User: The target is protein phosphatase 1 regulatory subunit 3D, and the binder is a 93-residue minibinder.

Target sequence: PLQCLVPASPPPVEAADFGERLRRQLVCLERVTCSDLGISGTVRVLNLAFEKQVTVRYTFSGWRSVHEAVARWRGPAGAEGTEDVFAFGFPVPPFLLELGSRVHFALRYRVAGAEHWDNNDGCDYSLTCRNHALHMPRGECEESWIHFI

Starting design: SLERIFRILEEMKDILYNGIERFLKLYSDDEELAEYAFSQYIKLDQEIFDIMMNEDEEEAEEMLEELIEKYNIFMKALRKLIREREEREEREN

How does the starting design sit?

Model: The structures and binding changes here are all computed, not measured in a lab. On the binder's helix 1, Y17, I20, E21 and L24 gather around the target's F95, and Y17 hydrogen-bonds to its backbone.

Helix 2 lies across target strands and loops. The binder's F38 and I42 meet the target's F60 and H67, Y41 rests on P93, D45 on P91, and F49 on L37 and G89 through P91. The binder's Q46 hydrogen-bonds to the target's Y58 and G89 backbone, and its E35 forms a salt bridge with the target's R64. This design is the first baseline.

User: Could K25M, in the binder's helix 1, weaken the interaction?

Model: Unlikely; predicted binding stays similar. K25 has no steady contact, while methionine leans on the target's E140. A nonpolar chain probably gains little against an acidic residue. The baseline stays.

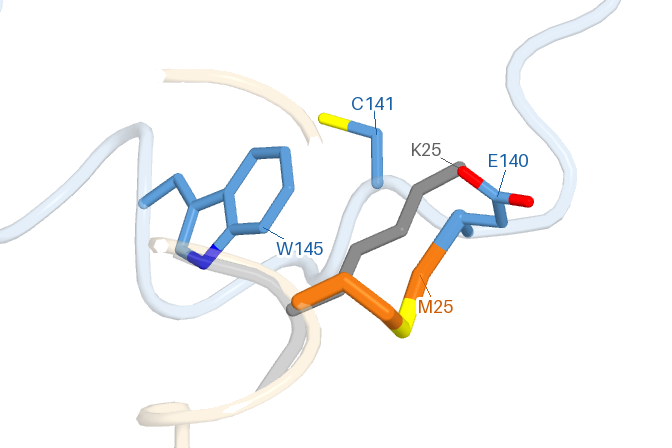
K25M near the target's E140, C141 and W145, with the old binder laid onto the new pose, the old side chain gray, the new one orange and target residues blue. The close-ups each come from a single predicted structure, whose polar contacts are dashed; a bond that most other predictions lack is treated as absent in the text.

User: Is the F49N candidate, in helix 2, predicted to strengthen or weaken binding?

Model: It is predicted to weaken it greatly, with no reliable pose. F49 covers the target's L37, G89, F90 and P91, a largely nonpolar patch that a small, polar asparagine probably suits poorly. The mutation is dropped.

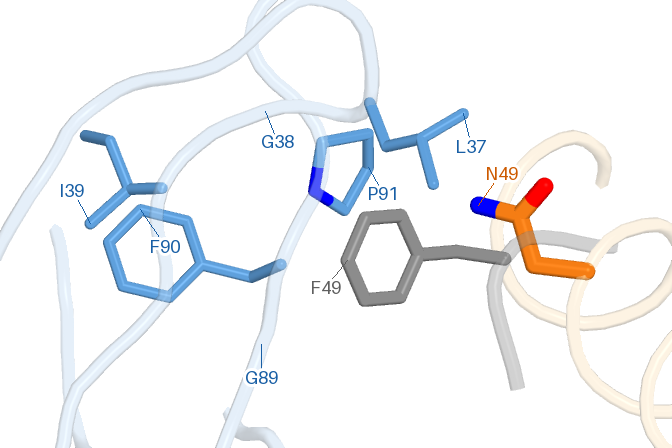
F49N with the target's L37, G89, F90 and P91.

User: Does E21D, in helix 1, hold the target more firmly than the baseline does?

Model: No, less firmly in the prediction, so it is set aside. E21 lies against the target's F95, but aspartate, one carbon shorter, makes no steady contact. The binder also loses I20's packing on F95 and Y17's hydrogen bond. Since the charge is unchanged, reach seems to matter.

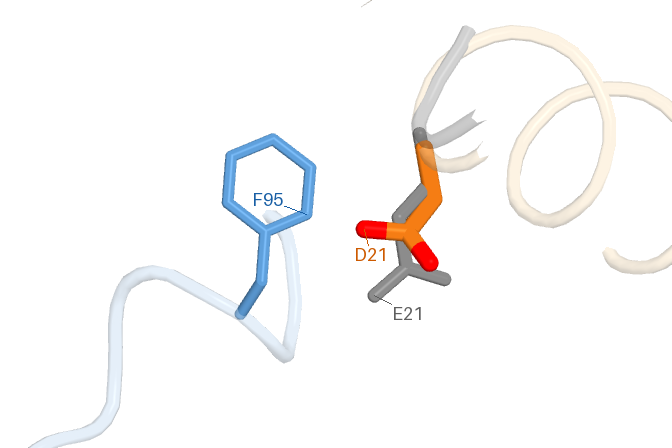
E21D beside the target's F95.

User: Could Q46F, in helix 2, weaken the interaction?

Model: Yes, it likely weakens it sharply, and the binder's placement becomes uncertain. Q46 packs against the target's A69 and F90 while hydrogen-bonding to Y58 and the G89 backbone. A phenyl ring cannot make those bonds, which may explain the loss. Q46 stays.

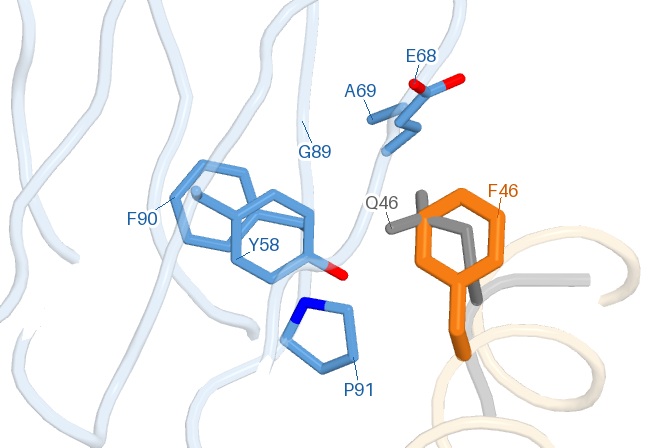
Q46F among the target's Y58, A69, G89 and F90.

User: Are K13E in helix 1 and I42T in helix 2 together predicted to strengthen or weaken binding?

Model: They are predicted to weaken it greatly, leaving no trustworthy pose. K13 only grazes the target's P91, whereas I42 sits against F60, H67 and P93. Threonine offers less nonpolar surface, but the charge reversal at 13 could also contribute. Neither is kept.

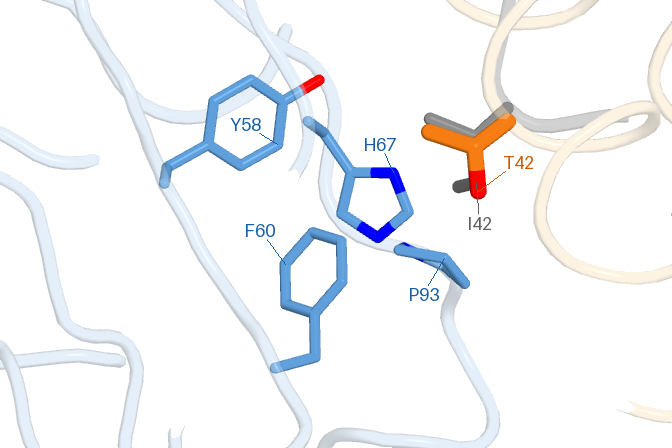
I42T with the target's Y58, F60, H67 and P93.

User: I'm curious whether L9A, in helix 1, leaves the target bound more firmly.

Model: Yes, more firmly in the prediction. Neither leucine nor alanine has a steady target contact, although the binder's Y17 gains packing on the target's P93. The effect may be indirect, and the contacts don't establish a cause. L9A enters the baseline.

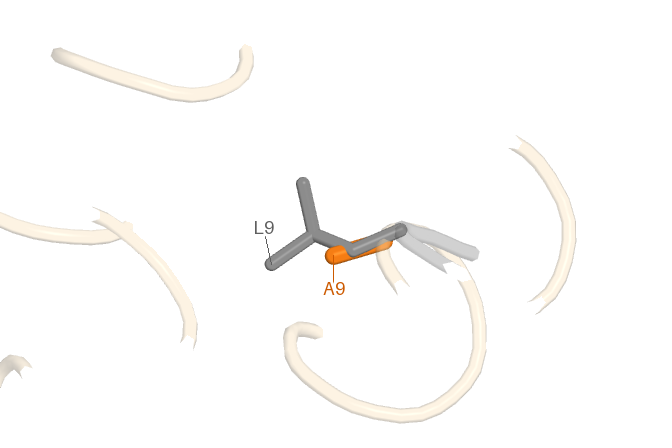
L9A, with no target residue close enough to be drawn.

User: Could Y17F, in helix 1, weaken the interaction?

Model: Yes, it likely does. Phenylalanine still meets the target's P94 and F95, but loses P93 and the hydrogen bond to the F95 backbone. The binder's F38 also leaves the target's F60. Tyrosine's hydroxyl probably helps hold the ring in place, and Y17 stays.

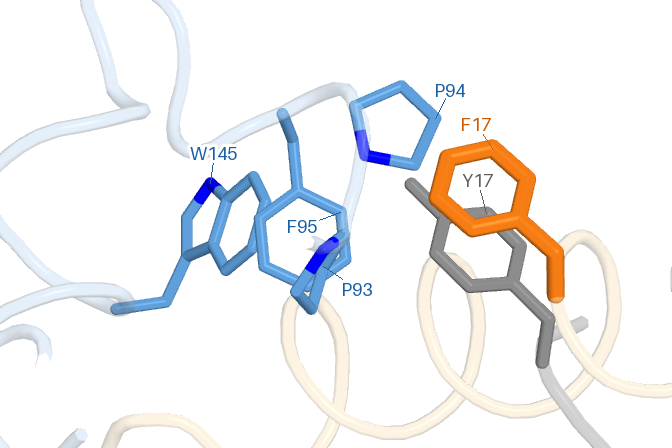
Y17F beside the target's P93, P94 and F95.

User: Is E21D with Y41R, in helix 2, predicted to strengthen or weaken binding?

Model: The pair is predicted to weaken it severely, with no dependable pose. In this baseline, E21 touches the target's F95 and W145, and Y41 lies on P93. Aromatic rings pack well against proline, so a charged arginine may be a poor substitute. But E21D is already unfavorable alone, and Y41R is not isolated. Both are discarded.

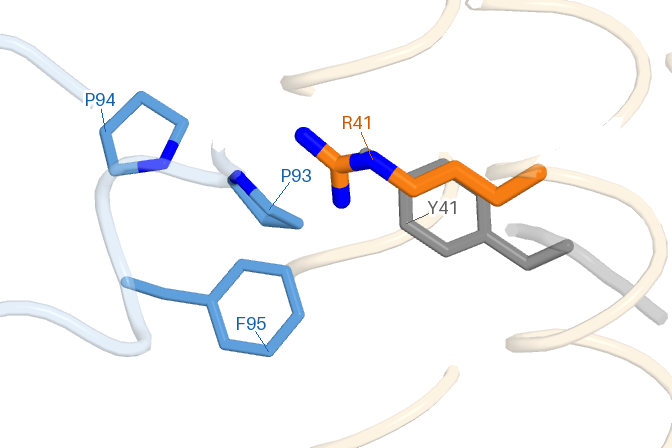
Y41R near the target's P93, P94 and F95.

User: Do L24K, in helix 1, and Y41F leave the target bound more firmly?

Model: No, about as firmly by prediction. Lysine only brushes the target's F95, where leucine packs, while F41 keeps P93 and adds F95. Elsewhere, the binder's F49 gains the target's W145, but Y17 loses its hold on F95 and F38 loses H67. Gains and losses may cancel. The baseline is unchanged.

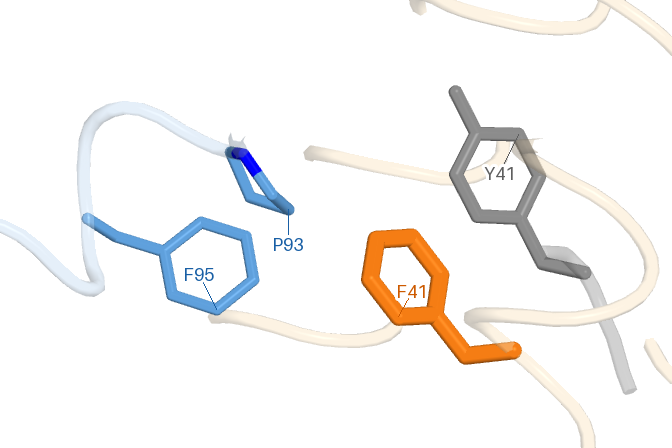
Y41F with the target's P93 and F95.

User: Could Q46I weaken the interaction?

Model: Yes, a large loss is expected, and no pose is credible. Like phenylalanine, isoleucine cannot replace glutamine's hydrogen bonds to the target's Y58 and G89. The similar result with a smaller side chain suggests that polarity matters beyond size. Q46 remains.

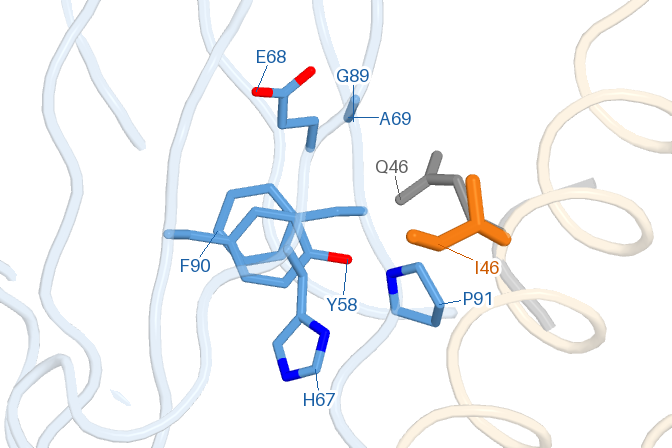
Q46I among the target's Y58, A69, G89 and F90.

User: Is D50Y, in helix 2, predicted to strengthen or weaken binding?

Model: It is predicted to weaken it greatly, and the pose is unresolved. D50 makes only a faint contact with the target's G89, which doesn't explain so large a change. Added bulk or lost negative charge could be responsible. The mutation is dropped.

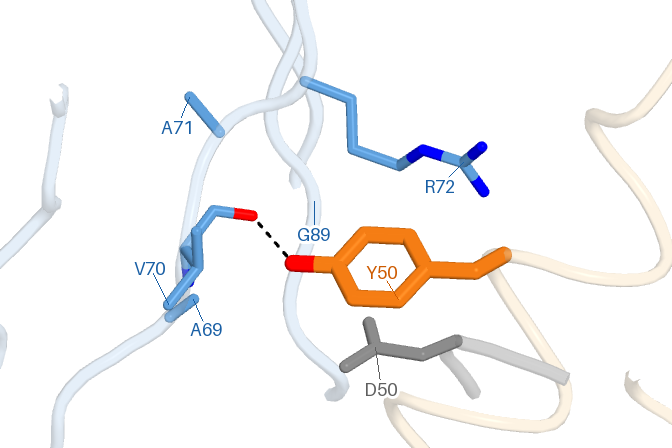
D50Y near the target's A69, R72 and G89.

User: Does I42W hold the target more firmly than the baseline does?

Model: No, less firmly in the prediction. Tryptophan keeps isoleucine's contacts with the target's H67 and P93, adds F60 and Y58, and hydrogen-bonds to Y58. However, the binder's Y17 loses its hydrogen bond, F38 loses the target's F60, and Q46 loses A69. The large ring seems to gain contacts at its neighbors' expense, so I42 stays.

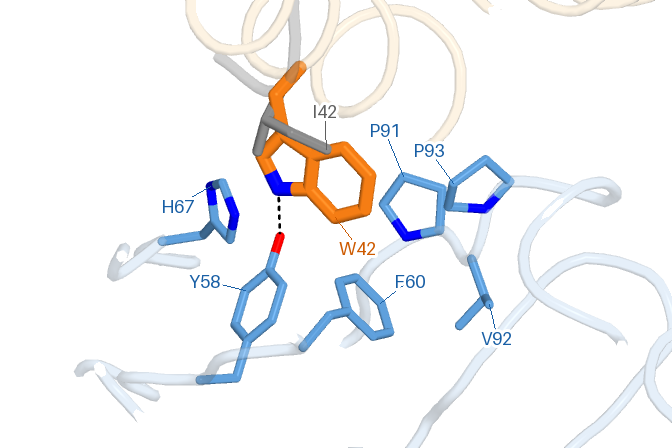
I42W against the target's Y58, F60, H67 and P93.

User: Could F49I weaken the interaction?

Model: Unlikely; it should strengthen it greatly. Isoleucine keeps the target's G89, F90 and P91 but gives up L37. The binder's M52 picks up L37, and M53 reaches the target's A87 and F88. Unlike asparagine, isoleucine stays nonpolar, and its compact shape may let this end of helix 2 settle closer. F49I joins L9A in the baseline.

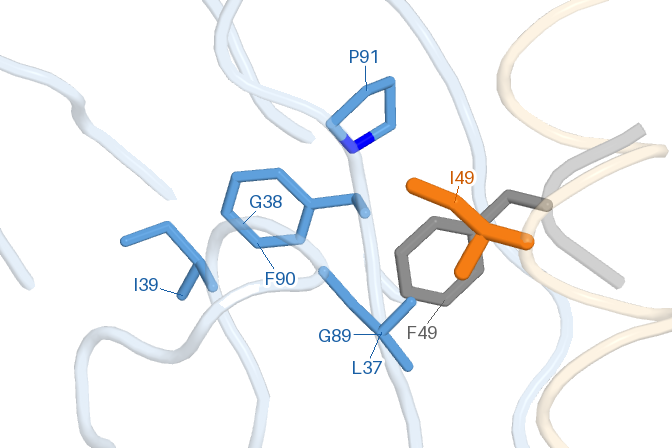
F49I with the target's L37, G89, F90 and P91.

User: Is E35D, in helix 2, predicted to strengthen or weaken binding?

Model: Neither; predicted binding stays about the same. In this baseline E35 only skims the target's R64, and the shorter aspartate has no steady contact. There is apparently little to lose. The mutation is not adopted.

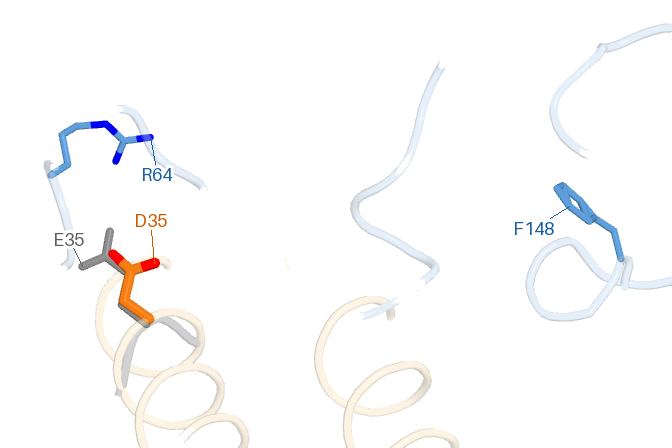
E35D near the target's R64 and F148.

User: I'm curious whether S28K, in the loop after helix 1, leaves the target bound more firmly.

Model: No, just as firmly in the prediction. Neither serine nor lysine engages the target steadily. The binder's K13 gains a contact with the target's L37, to no evident benefit. The baseline stays.

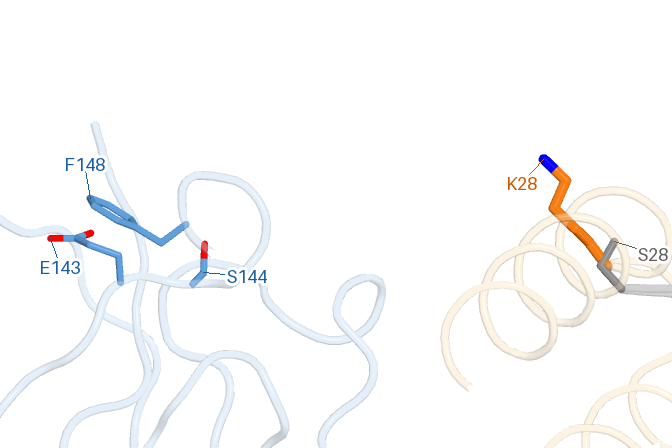
S28K near the target's E143, S144 and F148.

User: Could E35M and Q40E, both in helix 2, weaken the interaction?

Model: Unlikely; they should strengthen it. Methionine trades glutamate's faint touch on the target's R64 for packing on F148, a suitable partner for a flexible nonpolar chain. The binder's E31 forms a salt bridge with R64, and I42 gains the target's Y58. Position 40 has no steady contact before or after, but neither mutation is tested alone, so the credit belongs to the pair. Both enter the baseline.

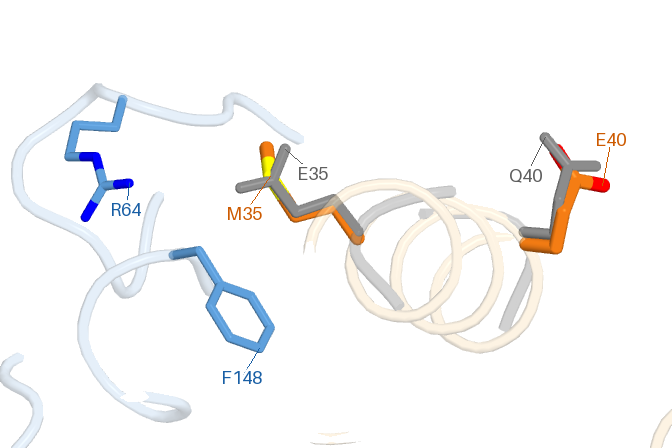
E35M and Q40E, with the target's R64 and F148.

User: Is D50Q predicted to strengthen or weaken binding?

Model: It is predicted to weaken it greatly. Where aspartate just grazes the target's G89, glutamine hydrogen-bonds to R74 and the V70 and A87 backbones, and packs against R72. The binder's K13 also gains the target's L37, and I42 gains P91. Yet the E31 salt bridge disappears, F38 loses the target's L96, and I42 loses Y58.

Glutamine and tyrosine are both larger than aspartate and uncharged, so this spot near the target's arginines may prefer a short acid. D50 stays.

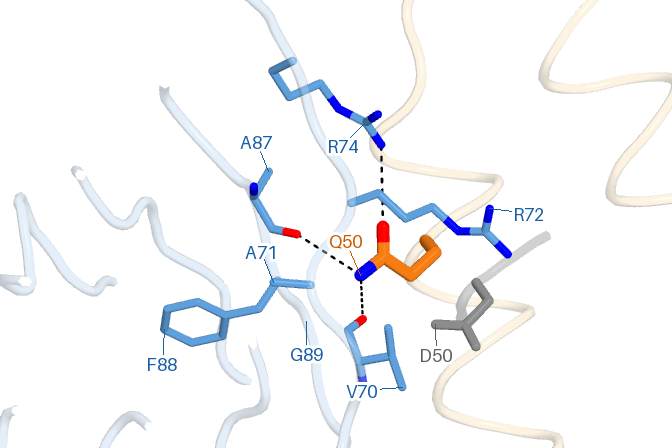
D50Q with the target's V70, R72, R74 and A87.

User: Which design is best overall?

Model: The baseline carrying L9A, E35M, Q40E and F49I. It is predicted to bind far better than the start, with a confidently modelled interface.

Final design: SLERIFRIAEEMKDILYNGIERFLKLYSDDEELAMYAFSEYIKLDQEIIDIMMNEDEEEAEEMLEELIEKYNIFMKALRKLIREREEREEREN

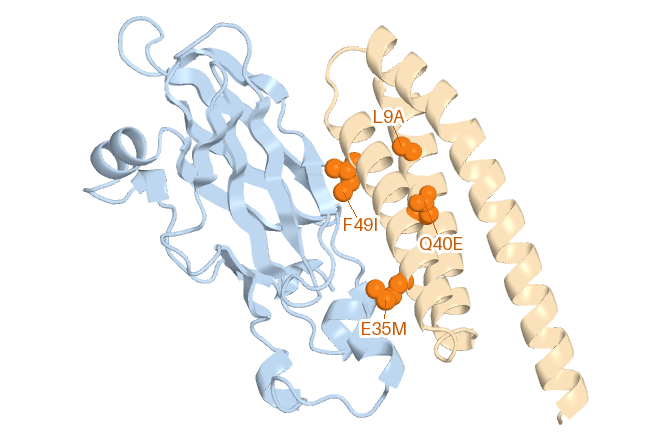
The whole final complex, with the target pale blue, the binder pale orange and side chains that differ from the start as orange spheres.

User: What does this target want from a binder?

Model: The predictions favor nonpolar packing along the target's G89 to L96, secured by well-placed hydrogen bonds. On the binder's helix 1, they favor tyrosine at 17, bonding to the target's F95 backbone, and glutamate's reach at 21.

On helix 2, they favor glutamine at 46 for the target's Y58 and G89, a compact hydrophobe at 49, isoleucine at 42 and aspartate at 50. The binder's F38, never varied, makes broad contact, and every well-placed candidate keeps an aromatic ring at 41. At the edge, the binder's M35 meets the target's F148 and E31 pairs with R64. Alanine at 9 and glutamate at 40 are carried along without steady contact.

The predictions argue against nonpolar replacements at 46, asparagine at 49, tryptophan at 42, larger neutral residues at 50, a shorter acid at 21 and losing the hydroxyl at 17. Extra contacts at one position can come with weaker predicted binding when others are lost.